# Mutations at a nanobody's interface with a Riesia ferredoxin-type protein

A helical leucine, surrounded by side chains from all three binding loops of the starting nanobody, marked the site on the target, a 4Fe-4S ferredoxin-type domain-containing protein from Riesia. All structures and changes in binding were computed, not measured.

Target sequence: MNVIDVHKGGNMSYQIGKRCVKCGICELTCPKEAISIRNRNYYIERSICDGCDKYEKPICKKVCPIKKAIVEKTET

Starting nanobody: QVQLVESGGGLVRTGGSLRLSCAASGSISGLSAFKWYRQAPGLQREWIATIINEEMPFYASSVEGRFTGSRENEETVYLYLNNLEPEDTAVYYCEVKRLGSRPGYWGQGTQVTVSS

In silico complex, binder last:
Amino acid sequence: MNVIDVHKGGNMSYQIGKRCVKCGICELTCPKEAISIRNRNYYIERSICDGCDKYEKPICKKVCPIKKAIVEKTET
Amino acid sequence: QVQLVESGGGLVRTGGSLRLSCAASGSISGLSAFKWYRQAPGLQREWIATIINEEMPFYASSVEGRFTGSRENEETVYLYLNNLEPEDTAVYYCEVKRLGSRPGYWGQGTQVTVSS
């Protein structure tokens, strides 16, 4: 279980929030296959996700039909 | 088990057009998508399109407006390549991805070469 991010550098990070209707489009499209479902919720696996640096926008956010379902991660 | 065959690649001049085909043999059950990637020599494979159905195509910005995908049926998808430039030269790959399945099924690729 990877609940702690240990000094990982990178660009913007995103998370899938409660507005997600679990349509699966982001899983189908992600070029790195970083998105999976666990306990009926979709997660972006941070160790696999590369931040979509090669593309102008995060692909998962581009293809998600629900506004604000995939949001920039707010730090705590 | 699913087998994929890409076809339709070839040599075209700048500004030309091609239609690529991806045909799956075998059973595809559940929600799935056909995905197109390309890989130029010495570069990483680049995602360019995902086609779930006629109403849900998605494109990378690098090809949006020039490439159009359509899904003929559950086993066949086309990718129309228009206004081709030399930078579009690559091997084009098709993948079928089923929801909840980690490894997708991949084809062998079809070469597209755009000359000036």

Numbering runs sequentially along each chain, not by an antibody scheme. The leucine, target Leu28, lay among Ile25, Glu27 and Thr29, with Glu33 on a following loop. Each variant was compared with the incumbent, the best design up to that point.

## K35W+F58Y+R102I

K35W+F58Y+R102I was disfavored by the calculation. Binder Lys35 (CDR1) had hydrogen-bonded to the backbone of target Leu28 and Cys30, Phe58 (CDR2) had covered target Ile25 and Val63, and Arg102 (CDR3) had bonded to the target's Glu33 backbone. The variant could not be placed reliably. Tryptophan may have crowded the helix, but no mutation could be singled out.

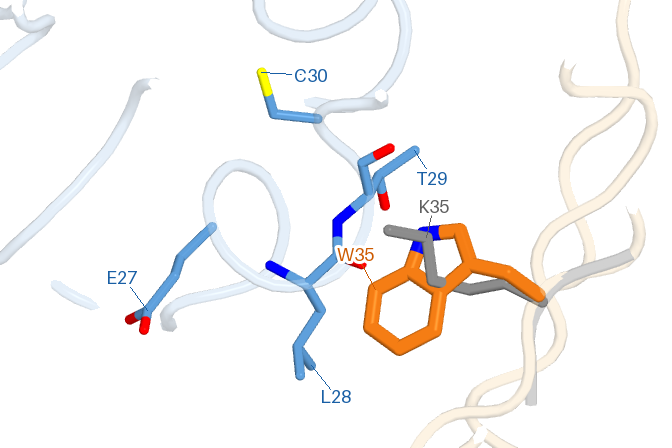
K35W laid onto the earlier pose, with the old side chain gray, the new one orange and target Glu27 to Cys30 blue. Here and below, any dashes link polar atoms that lie close in one sampled model; the text follows the consensus of the predictions, so the two can differ.

## L99H

L99H left predicted binding about level. In CDR3, leucine's contacts with target Gly24, Glu27 and Leu28 gave way to a histidine hydrogen bond with Glu27 and contact with target Tyr42. The exchange was apparently even, and the leucine stayed.

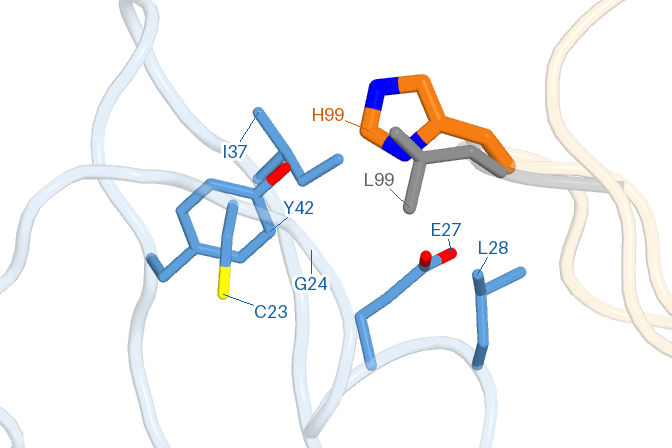
L99H beside target Gly24, Glu27, Leu28 and Tyr42.

## R102K

R102K was neither favored nor disfavored and was not kept. The hydrogen bond to the backbone of target Glu33 disappeared. Perhaps in compensation, binder Lys35 and Lys97 formed salt bridges with target Glu33 and Glu27 respectively, and binder Pro103 met Glu33.

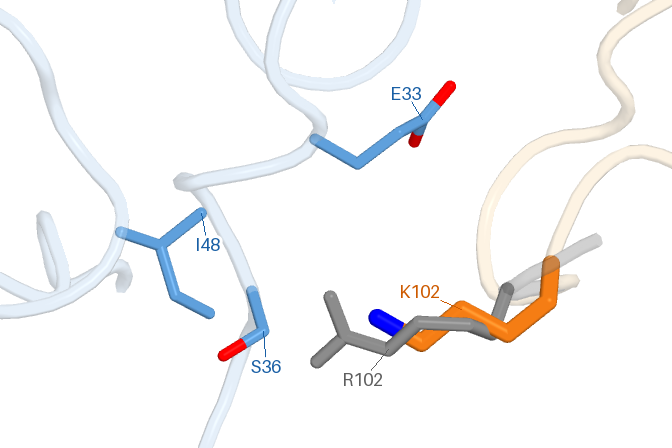
R102K near target Glu33 and Ser36.

## T50N

T50N made no appreciable difference to the prediction. The CDR2 threonine had only grazed target Thr29, whereas asparagine hydrogen-bonded to it. That bond may merely have repaid the cost of removing the amide from water, and the incumbent stood.

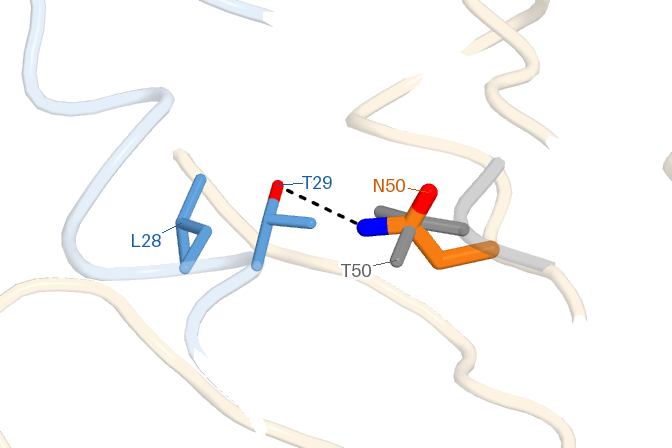
T50N with target Leu28 and Thr29.

## R98Y

R98Y gave a comparable predicted binder and was set aside. This CDR3 arginine had skimmed target Leu28, and tyrosine only brushed Glu27 and Leu28, suggesting that the ring found little surface to bury.

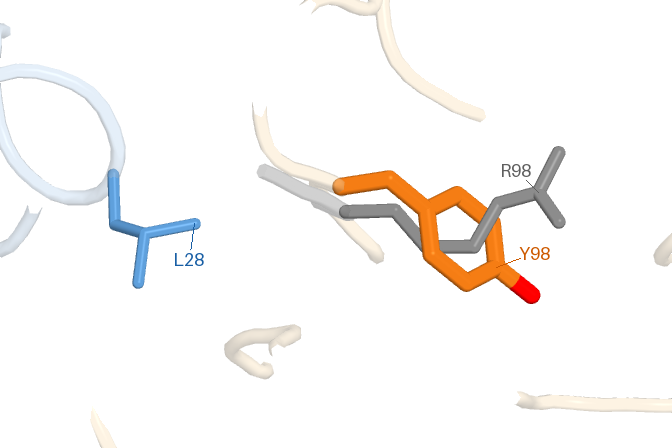
R98Y near target Leu28.

## K35T

K35T was roughly neutral in the calculation, so lysine remained. The shorter threonine lost the backbone bonds to target Leu28 and Cys30, while binder Trp47 withdrew from target Thr29 and binder Ile52 from Leu28. Neighbours seemed to fill the gap: binder Lys97 took over the bond to Cys30, and binder Thr50 settled against Thr29.

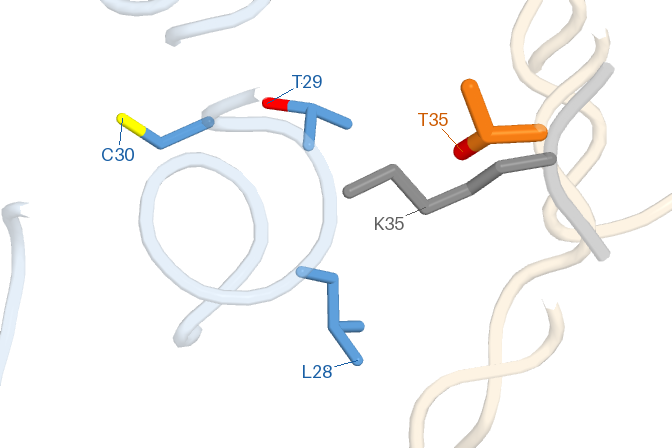
K35T beside target Leu28, Thr29 and Cys30.

## K97W

K97W produced a poorer predicted binder. The CDR3 lysine had rested against target Leu28 and formed a salt bridge with target Glu33. No dependable model of the variant emerged, but a bulky, uncharged ring plausibly suited this acidic region less well.

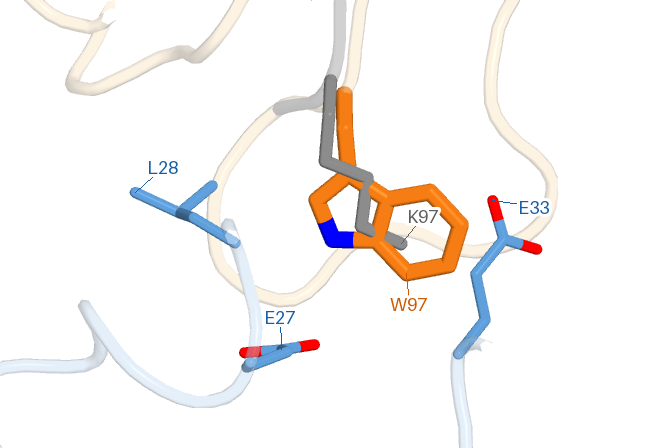
K97W with target Glu27, Leu28 and Glu33.

## T50S+I52R+F58N

The calculation disfavored T50S+I52R+F58N and left its binding geometry unresolved. In CDR2, Thr50 had been peripheral, but Ile52 and Phe58 had together covered target Ile25, Leu28 and Val63. Charged and polar replacements probably matched that hydrophobic patch poorly, although their separate effects were unknown.

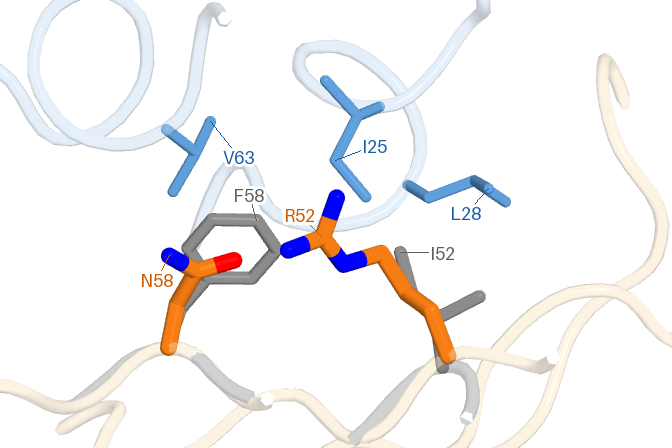
I52R and F58N with target Ile25, Leu28 and Val63.

## A33L

A33L was a poorer predicted binder than the incumbent. The methyl group of this CDR1 alanine had sat directly against target Leu28. A leucine may have had too little room, though its position was too uncertain to confirm a clash.

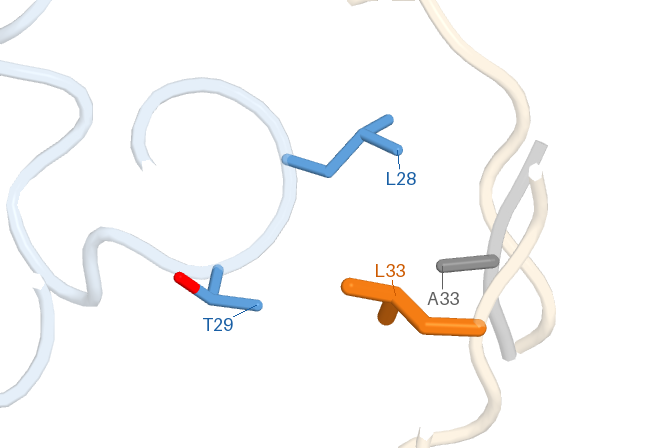
A33L beside target Leu28 and Thr29.

## L31V+I52S+L99V

L31V+I52S+L99V was disfavored in the prediction, with no trustworthy placement on the target. The original side chains, one from each CDR, had all touched target Leu28. Shortening them together probably loosened its hydrophobic enclosure.

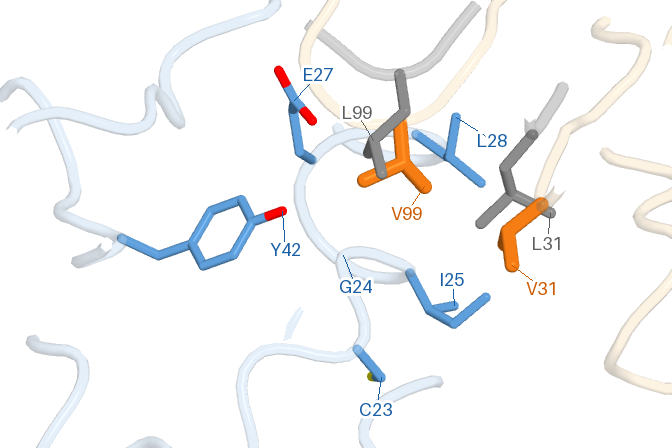
L99V and L31V around target Gly24, Ile25, Glu27 and Leu28.

## S101N

S101N was favored by the calculation and became the incumbent. The CDR3 serine had scarcely reached target Glu27. Asparagine bonded to Glu27 through its own backbone, lay against target Ser36 and hydrogen-bonded to the backbone of target Ile37, while binder Lys97 gained a salt bridge with Glu27. The longer amide side chain seemed to fasten the loop to the target's strand.

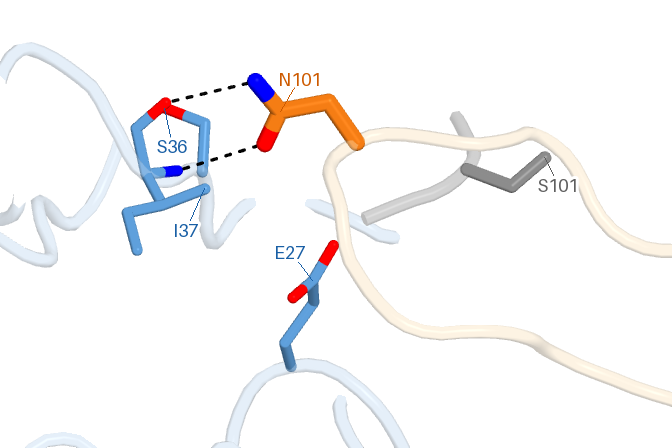
S101N with target Glu27, Ser36 and Ile37, the old binder laid onto the new pose.

## G100Y

G100Y, added to S101N, gave a better predicted binder and was carried forward. Tyrosine kept glycine's backbone bond to target Glu27 and added contact with target Ile37, plausibly burying more nonpolar surface. Elsewhere, binder Lys35 paired with target Glu33, and framework Tyr37 bonded to the backbone of target Pro31. Framework Glu46 also met target Lys54, so the benefit may have extended beyond CDR3.

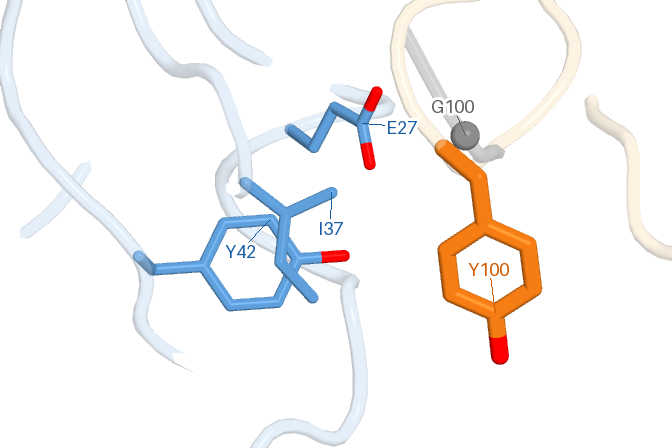
G100Y beside target Glu27, Ile37 and Tyr42.

## A33D+I52Y+F58H

A33D+I52Y+F58H was strongly disfavored by the calculation. The replaced binder residues had made nonpolar contacts across target Ile25, Leu28 and Val63. Without a credible model of the complex, the explanation remained an inference: a carboxylate beside Leu28 and more polar rings over the patch could have been costly to bury.

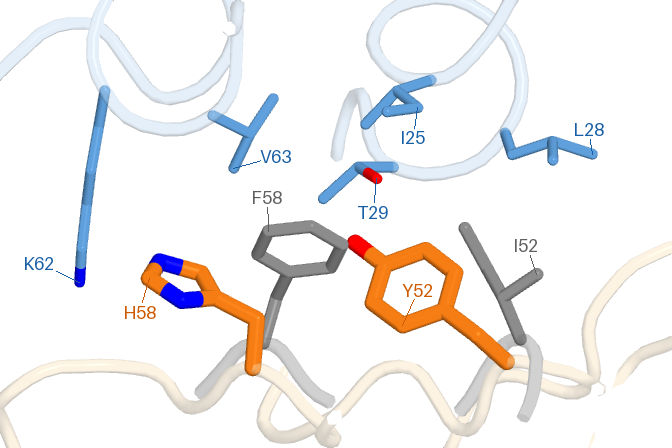
I52Y and F58H laid onto the earlier pose, near target Ile25, Leu28 and Val63.

## A33P

A33P made a far poorer predicted binder. Alanine had touched target Leu28, whereas proline also reached Ile25 and Thr29, and binder Ile52 and Phe58 widened their contacts. However, binder Lys35 lost its hydrogen bond and packing with Leu28, and binder Glu46 left target Lys54. Since K35T had tolerated similar losses at Leu28, the contacts explained little. Proline, rigid and lacking a backbone NH, may have strained CDR1.

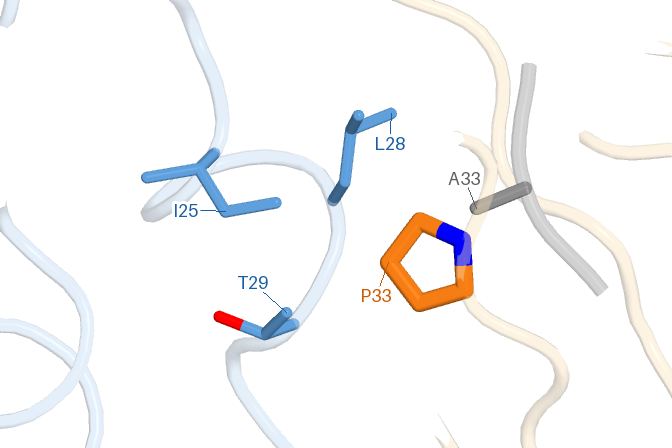
A33P with target Ile25, Leu28 and Thr29.

## G30S+P57I+R98Q

The calculation favored G30S+P57I+R98Q, which became the incumbent. Binder positions 30 (CDR1) and 57 (CDR2) had no persistent contact with the target before or after, and position 98 stayed at the fringe of target Glu27 and Leu28. Contacts did not account for the gain, which may have reflected loop conformation and could not be assigned to one mutation.

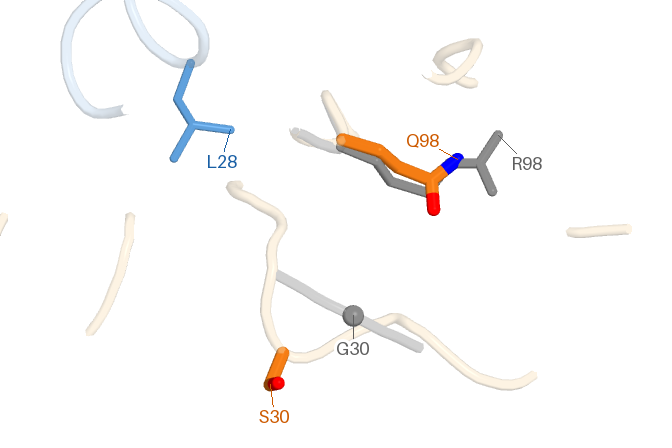
R98Q and G30S with target Leu28.

## N101F

N101F was a poorer predicted binder. Phenylalanine preserved the backbone bond to target Glu27 and contact with target Ser36, but lost both packing and hydrogen bonding with target Ile37. Binder Glu46 also parted from target Lys54. Together with the serine comparison, this suggested that the amide's bond to the strand mattered more than bulk.

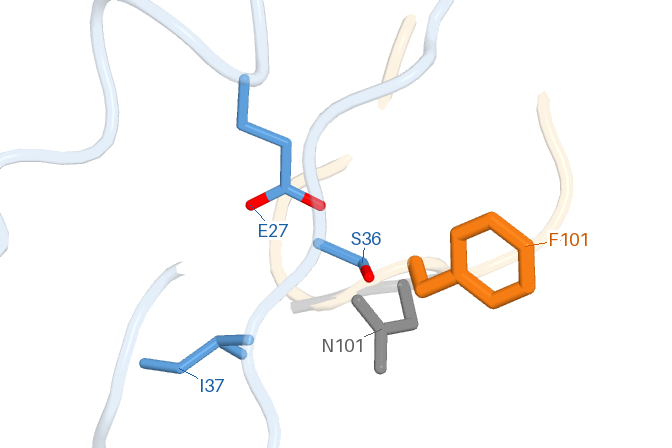
N101F beside target Glu27, Ser36 and Ile37.

## I52F+M56Q+Q98M

I52F+M56Q+Q98M was disfavored by the calculation. In CDR2, Phe52 retained target Leu28 but lost Ile25, which Gln56 touched only faintly compared with methionine. Binder position 98 stayed marginal, and framework Glu64 lost its salt bridge to target Lys62. Uncovering Ile25 was a plausible cause, though the mutations were not tested separately.

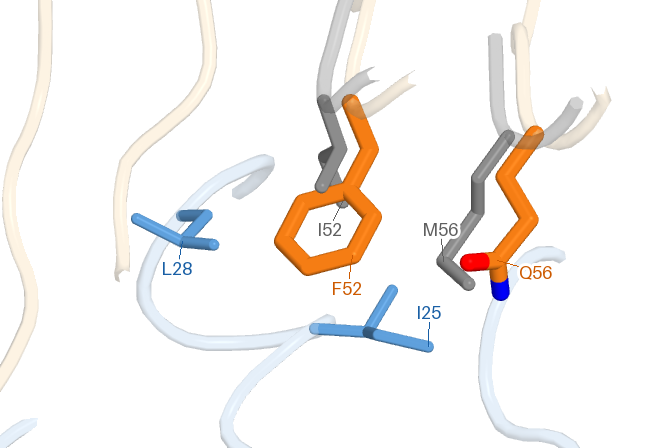
I52F and M56Q near target Ile25 and Leu28.

## G30S+P57I+R98Q+G100Y+S101N

The best design overall carried G30S+P57I+R98Q+G100Y+S101N. It was a far better predicted binder than the start, with an interface modelled at moderate confidence.

Final nanobody: QVQLVESGGGLVRTGGSLRLSCAASGSISSLSAFKWYRQAPGLQREWIATIINEEMIFYASSVEGRFTGSRENEETVYLYLNNLEPEDTAVYYCEVKQLYNRPGYWGQGTQVTVSS

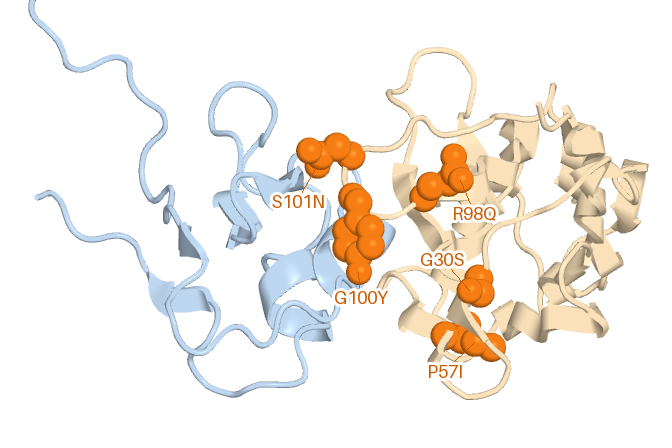
The final complex, with the target pale blue, the binder pale orange and side chains that differ from the start as orange spheres.

The predictions favored a close nonpolar fit around target Ile25 and Leu28, supplied by a small Ala33 and hydrophobic Ile52, Met56, Phe58 and Leu99 on the binder. In CDR3, they favored a positive Lys97 near target Glu27 and Glu33, an aromatic Tyr100 against target Ile37, and an amide at 101 to bond with that strand's backbone. Framework Trp47, never mutated, spanned target Thr29, Pro31, Tyr55 and Ile59. Binder positions 35, 50, 98, 99 and 102 each tolerated a single replacement without gain.

The calculation disfavored leucine or proline at binder position 33, tryptophan at 97, phenylalanine at 101, and combinations that shortened the hydrophobic side chains over the target's helix or made them more polar.